Editing a nanobody against an Rha family transcriptional regulator

The binder covers a mostly helical surface of an Rha family transcriptional regulator from Pseudomonadota, where hydrophobic side chains lie among lysines and arginines. The sequence used may be a single domain of the protein. All structures and binding outcomes here are computed, not measured.

Target: MTPLKKAIFVFGREHIAQAAGVSSPSLVSHWVRRGVPPKHCKAIEKATDGLVTAHDLRPDIFPTPDNLPTEVNQ

Starting nanobody (VHH): QVQLVESGGGLVQAGGSLRLSCAASGRISSDNLMGWFRQAPGKEREFVAVVNYDGSSIDYAHSVKGRFTISRDNAKNTVYLQMNSLKPEDTAVYYCAVFDFDEETGPTYYWGQGTQVTVSS

Folding the sequences together gives this model.
């Protein structure tokens, strides 16, 4: 299942739309097929308490962090 | 319209097992998610488990992972939750949910009425 479908299932389409600041839950349904707009990914991550991350939603836009300062060698 | 009927709840001692079932009736597409939520008294409803149509993608709440197993039988339009190693903290009303992605009508949520699970210490 896609990360966005999981987020919608757990929190509801209306909750995701409100977090992104869009007026219509149908826009969220469009994102299932077209991808989440990058500008909304962080808001959705926050609204899901990290269940889905911006990287999960758009790995092409939000790669995993490089050079994590607290990690033992990557 | 889709109607969801849960069954299998009851009273069980800690360490025991229960199997919940949820039968969906009515028309749903082949692009749906089925799953379980629970709500303990005085707490918010929380996610428990979800499975996609062909069973290839499954996810669990951290608190139940390794103890609960979700499955589905598409011939019966039924989702199951096998609950093992039950704890008093698992006491809640368990709700079945379906999120149906119908191309013509758009996505729709369906909720069951809930089944009580009580785990005694």
């Amino acid at each position: 299942m896609t990360p966005l479908k999981k987020a919608i299932f757990v929190f509801g389409r209306e909750h995701i739309a409100q977090a992104a600041g869009v007026s219509s839950p149908s826009l969220v349904s469009h994102w299932v097929r077209r991808g989440v707009p990058p500008k909304h990914c962080k808001a959705i991550e926050k609204a899901t308490d990290g269940l889905v991350t911006a990287h999960d939603l758009r790995p092409d836009i939000f790669p995993t962090p490089d050079n994590l300062p607290t990690e033992v060698n990557q | 319209q889709v109607q969801l009927v849960e069954s299998g709840g009851g009273l069980v001692q800690a360490g025991g097992s229960l199997r919940l079932s949820c039968a969906a009736s009515g028309r749903i597409s082949s692009d749906n998610l089925m799953g379980w939520f629970r709500q303990a008294p005085g707490k918010e409803r929380e996610f428990v488990a979800v499975v996609n149509y062909d069973g290839s993608s499954i996810d669990y709440a951290h608190s139940v992972k390794g103890r609960f197993t979700i499955s589905r039988d598409n011939a019966k339009n039924t989702v199951y939750l096998q609950m093992n190693s039950l704890k008093p903290e698992d006491t809640a009303v368990y709700y079945c949910a379906v999120f149906d992605f119908d191309e013509e009508t758009g996505p729709t949520y369906y909720w069951g009425q809930g089944t009580q699970v009580t785990v005694s210490s």

Residues are numbered sequentially along each chain, not by an antibody scheme. In the starting model, target F9 is surrounded by binder L33, F37, F47, V50, A97, F99 and Y109, several of which also reach target M1, I8 or V10. Binder D31, D59 and E103 form salt bridges with target K5, K6 and R33, respectively. Every edit is to the binder, and each variant is built on the best design so far and compared with it.

Variant 1. With M34→F and G35→I in CDR1, predicted affinity falls relative to the starting design. Both original residues only graze target F9, and the variant cannot be placed reliably on the target. The added bulk may crowd the nanobody's fold or the space around F9, but the two edits cannot be judged separately. Neither is kept.

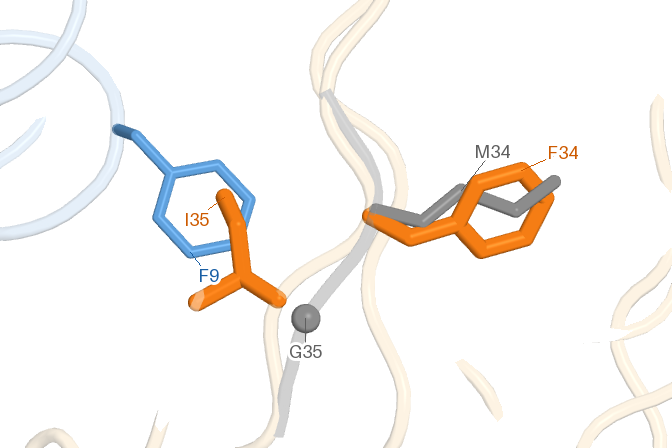
M34→F and G35→I near target F9, overlaid on the earlier pose, with old side chains gray, new ones orange and target residues blue. Only one of the repeated predictions is pictured each time, with dashes for its possible hydrogen bonds; some don't hold up in repeat predictions, and the text doesn't count them.

Variant 2. Following G35→N in CDR1 and I58→P in CDR2, modelled affinity decreases. Binder G35 has only marginal contact with target F9, as does I58 with target M1, and no dependable pose emerges afterward. Replacing glycine and introducing proline both restrict the backbone, so the cost may be structural. The starting design stands.

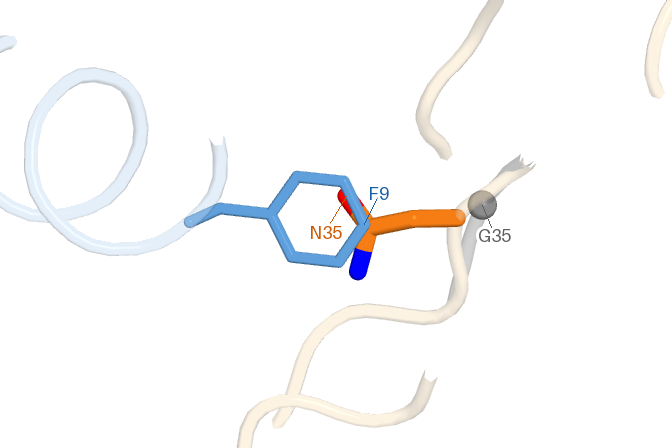
G35→N beside target F9, overlaid on the earlier pose.

Variant 3. For Y109→G in CDR3, the binding prediction is favorable. The tyrosine rests against target I8 and F9 and hydrogen-bonds to the I8 backbone, whereas glycine makes no lasting contact. Binder F101, however, gains contact with I8. Removing the ring may let CDR3 settle differently, though the contacts alone do not explain the net gain. G109 is carried forward.

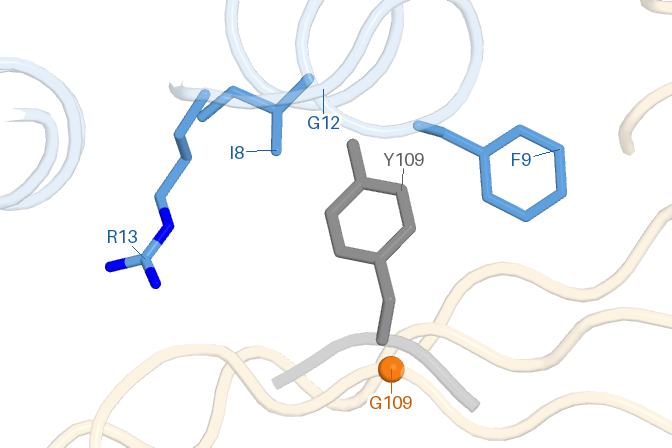
Y109→G with target I8, F9, G12 and R13.

Variant 4. With S57→F and D59→A in CDR2, predicted affinity falls sharply against the best design so far. Binder S57 touches target M1 and hydrogen-bonds to its backbone, while D59 lies against target K6 and forms a salt bridge with it. The variant has no reliable pose. Neither new side chain can supply those polar bonds, a plausible cause of the loss, although each edit's share is unknown. Both are dropped.

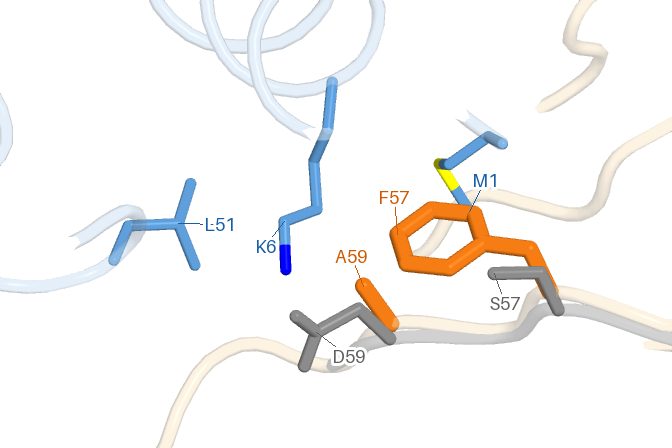
S57→F and D59→A with target M1, K6 and L51, overlaid on the earlier pose.

Variant 5. After S57→W alone, computed affinity decreases. Tryptophan lies against target M1 and K6, but the serine's hydrogen bond to the M1 backbone disappears, and binder V50 loses its contact with M1. The larger surface apparently does not make up for the fit of a small hydroxyl group. Serine stays.

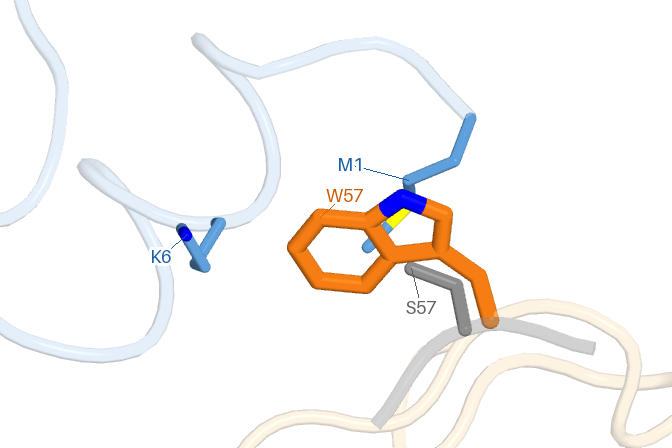
S57→W with target M1 and K6.

Variant 6. For V50→S in CDR2, the predicted effect on binding is strongly unfavorable. Valine sits against target M1 and F9, and with serine the model finds no trustworthy arrangement. A smaller, polar side chain probably leaves these hydrophobic neighbors poorly covered. Valine is retained.

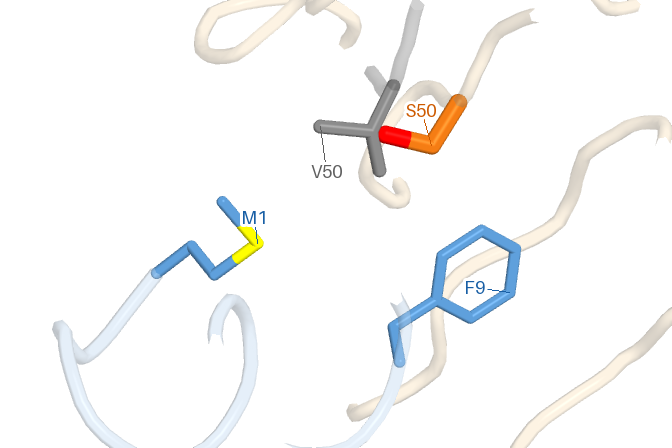
V50→S with target M1 and F9.

Variant 7. With D31→K in CDR1 and A97→V in CDR3, expected affinity falls steeply. Binder D31 pairs with target K5 and A97 touches target F9, while the new residues cannot be placed with confidence. Lysine would replace a salt bridge with like charges, and valine could crowd F9. Either or both may be responsible, and the pair is discarded.

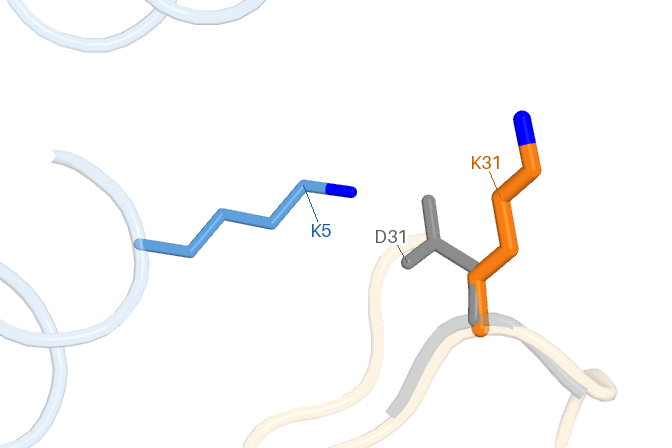
D31→K beside target K5, overlaid on the earlier pose.

Variant 8. Following L33→D in CDR1, modelled affinity decreases greatly. Leucine nestles against target M1, K5 and F9, and the aspartate variant has no settled pose. Although a lysine is nearby, this position seems to need nonpolar packing, and burying a carboxylate beside F9 would be costly. Leucine stays.

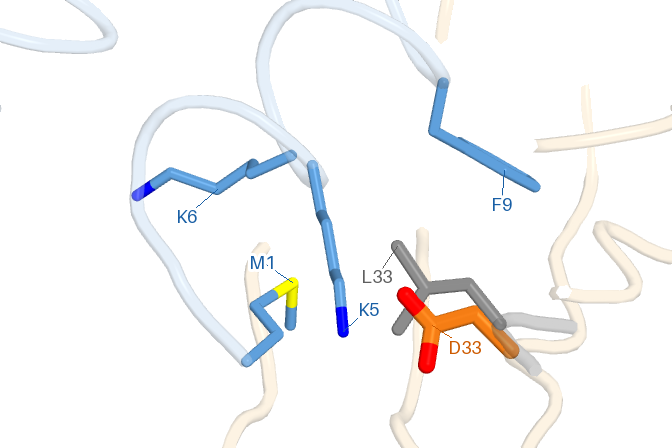
L33→D with target M1, K5, K6 and F9, overlaid on the earlier pose.

Variant 9. For F101→L in CDR3, the computed verdict on binding is strongly unfavorable. In the best design so far, the ring lies against target K5 and I8. Leucine is also hydrophobic but yields no reliable complex, suggesting that the ring's size or flat shape matters. The edit is dropped.

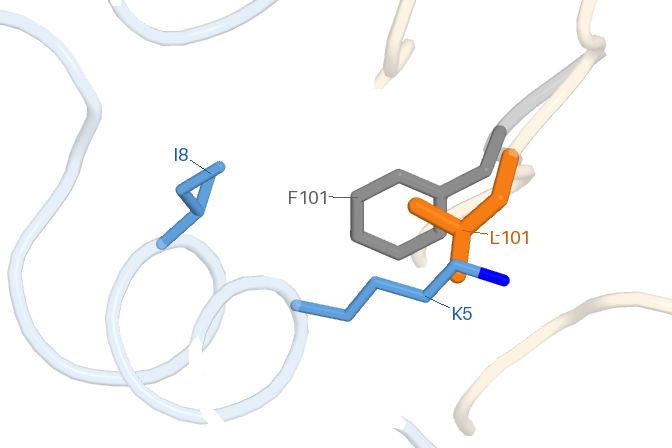
F101→L with target K5 and I8.

Variant 10. With F101→R, predicted affinity falls far below that of the best design so far. The pose becomes uncertain, so no replacement for the ring's contacts with target K5 and I8 can be identified. Like leucine, arginine lacks the aromatic ring, and its charge may also repel K5. Phenylalanine remains.

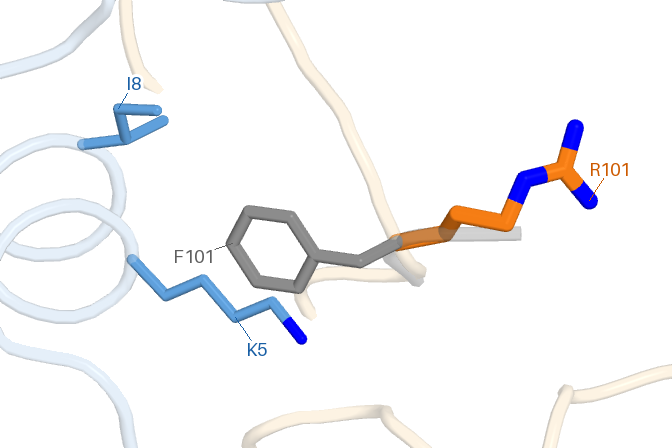
F101→R with target K5 and I8, overlaid on the earlier pose.

Variant 11. After S57→I, expected affinity decreases sharply. Isoleucine has no hydroxyl to offer the target M1 backbone, and the variant cannot be positioned reliably. Phenylalanine, tryptophan and isoleucine at this position all appear in variants predicted to bind less well, the last two as single edits. This points to a need for a small hydrogen-bonding side chain, and S57 is kept.

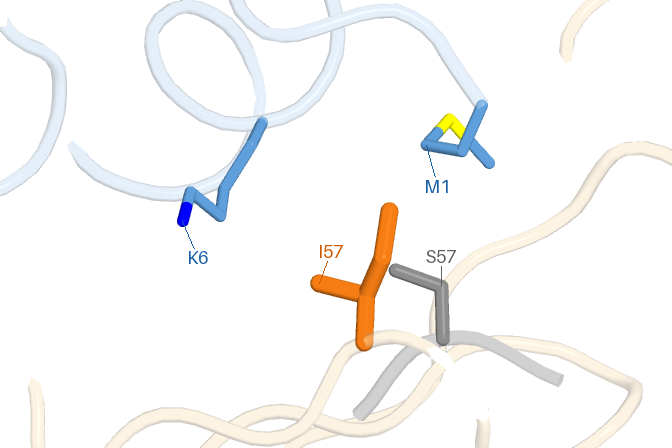
S57→I with target M1 and K6.

Variant 12. For E103→D with T105→E in CDR3, the binding prediction is favorable. Binder E103, which at this stage simply rests against target R33, gives way to an aspartate with no persistent contact. T105 has no steady partner, but E105 makes backbone hydrogen bonds with target R13 and S29, and binder P107 gains contact with target I8. The loop seems to reseat itself, and extra negative charge may suit this basic surface. Neither edit is tested alone, and both are carried forward with G109.

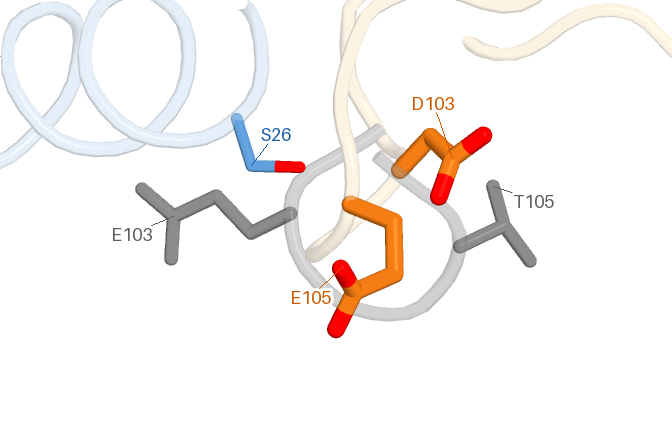
E103→D and T105→E with target S26, with the old binder overlaid on the new pose.

Variant 13. With F99→Y in CDR3, predicted affinity stays about level. Phenylalanine contacts target I8 and F9. Tyrosine keeps I8, loses F9 and adds a hydrogen bond to target R13. Meanwhile, binder E105 loses its backbone bond to R13, and P107 its contact with I8. The gain and losses appear to cancel, and F99 stays.

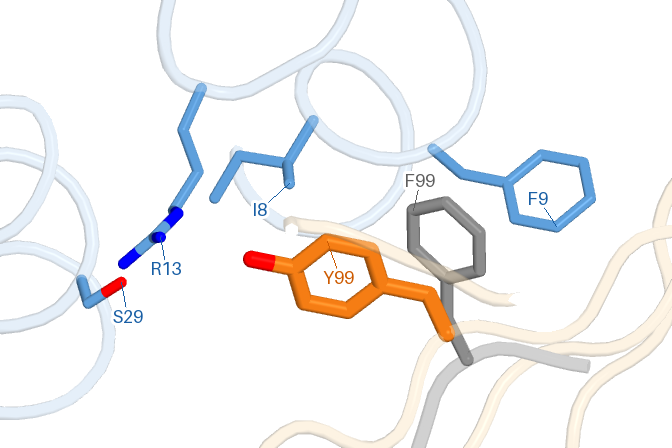
F99→Y with target I8, F9, R13 and S29.

Variant 14. Following F101→Y and P107→H in CDR3, computed affinity decreases greatly. Binder F101 lies against target K5 and I8, and P107 against target I8 and R13, but the variant gives no dependable structure of the complex. The added hydroxyl may fit poorly, or histidine may be awkward beside R13. The cause cannot be assigned, and neither edit is kept.

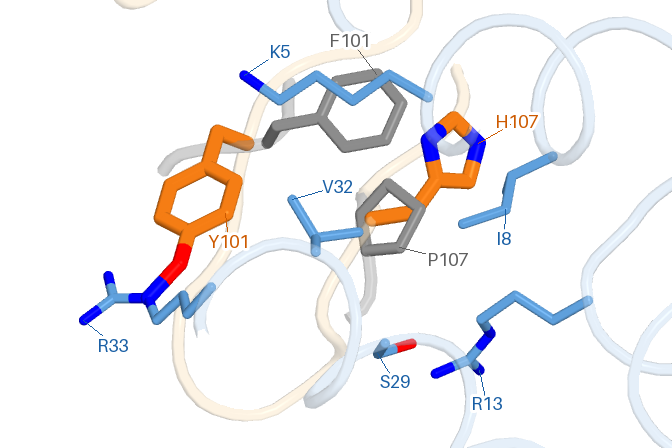
F101→Y and P107→H with target K5, I8, R13, S29, V32 and R33.

Variant 15. For D31→W with L33→W in CDR1, the modelled effect on binding is strongly unfavorable. The original residues provide a salt bridge to target K5 and close packing against target M1, K5 and F9. With two tryptophans, the placement is unresolved. Loss of the charge, crowding where leucine fits, or both could account for this. The edits are dropped.

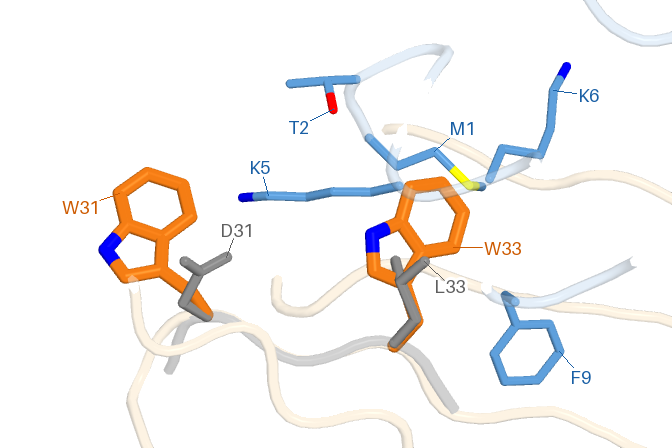
D31→W and L33→W with target M1, T2, K5, K6 and F9, overlaid on the earlier pose.

Variant 16. With P107→D in CDR3, predicted affinity rises far above that of the best design so far. Proline rests against target I8 and R13. Aspartate instead makes a backbone hydrogen bond to R13, a hydrogen bond to target S29 and a salt bridge with target R33. Elsewhere in the binder, D103 gains a salt bridge with R33, F101 reaches target V32, and F99 trades target F9 for R13, while E105 loses its backbone bond to R13. Aspartate offers both a negative charge and the backbone NH that proline lacks, which probably suits this polar, arginine-rich patch. D107 is carried forward.

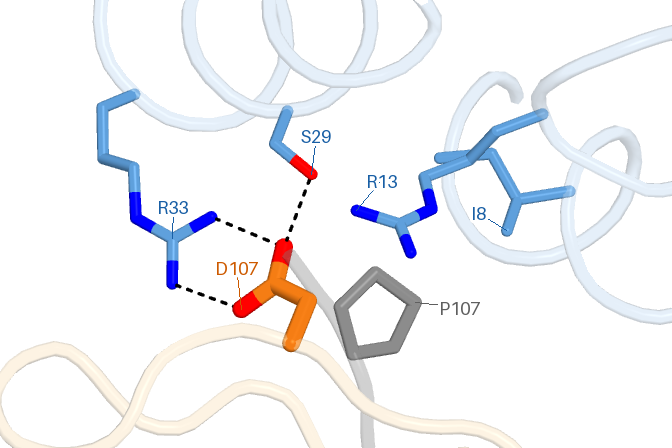
P107→D with target I8, R13, S29 and R33.

Variant 17. After F99→Y, now in the presence of D107, modelled affinity decreases. Tyrosine preserves the ring's contacts with target I8 and R13 and adds a hydrogen bond to R13, so the contacts do not explain the decline. In neither background does this extra bond improve the prediction, perhaps because it fails to repay the cost of removing water from the hydroxyl. F99 is retained.

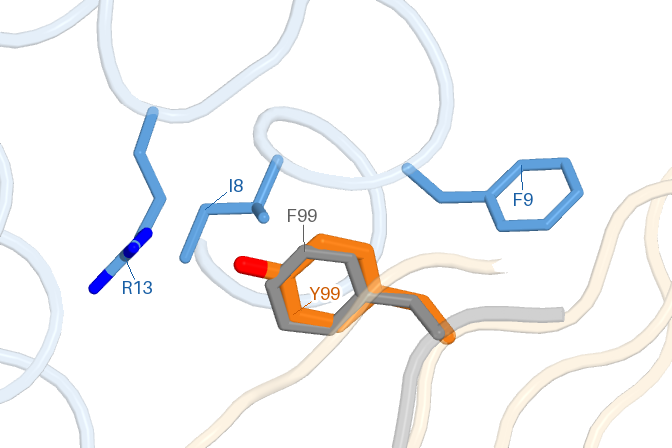
F99→Y with target I8, F9 and R13.

The best design overall is variant 16, which carries Y109→G, E103→D, T105→E and P107→D, all in CDR3. It is predicted to bind far better than the starting design, and its interface is modelled with confidence.

Final nanobody: QVQLVESGGGLVQAGGSLRLSCAASGRISSDNLMGWFRQAPGKEREFVAVVNYDGSSIDYAHSVKGRFTISRDNAKNTVYLQMNSLKPEDTAVYYCAVFDFDDEEGDTGYWGQGTQVTVSS

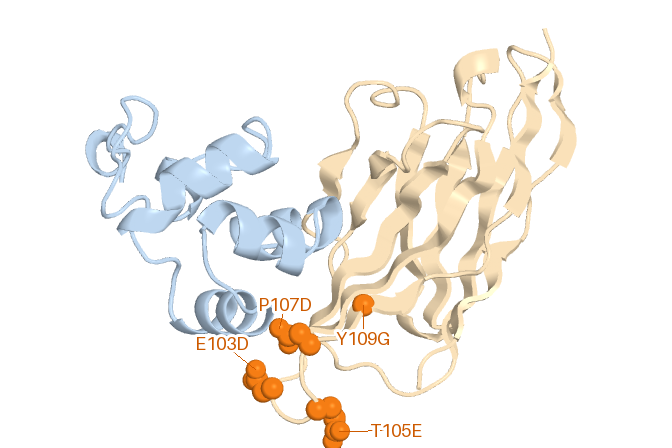
The final complex, with the target pale blue, the binder pale orange and the side chains that differ from the start as orange spheres.

The predictions favor a binder that keeps a close-fitting hydrophobic surface around target M1, F9 and V10. Binder L33, V50 and A97 supply it together with framework F37 and F47, although those last two are never varied. Phenylalanines at binder 99 and 101 cover target I8, and no replacement tried improves on them. At the edge, the favored designs keep a small hydroxyl at binder 57 for the target M1 backbone, and acids at 31 and 59 for target K5 and K6, though these acids are only changed in paired edits.

In CDR3, the predictions favor aspartate at 107 facing target R13, S29 and R33, supported by the D103 and E105 pair, and glycine over tyrosine at 109. They argue against polar or charged replacements in the hydrophobic center, bulky side chains at 57 and loss of the ring at 101. More tentatively, they also discourage extra bulk around target F9 and positive charge near target K5.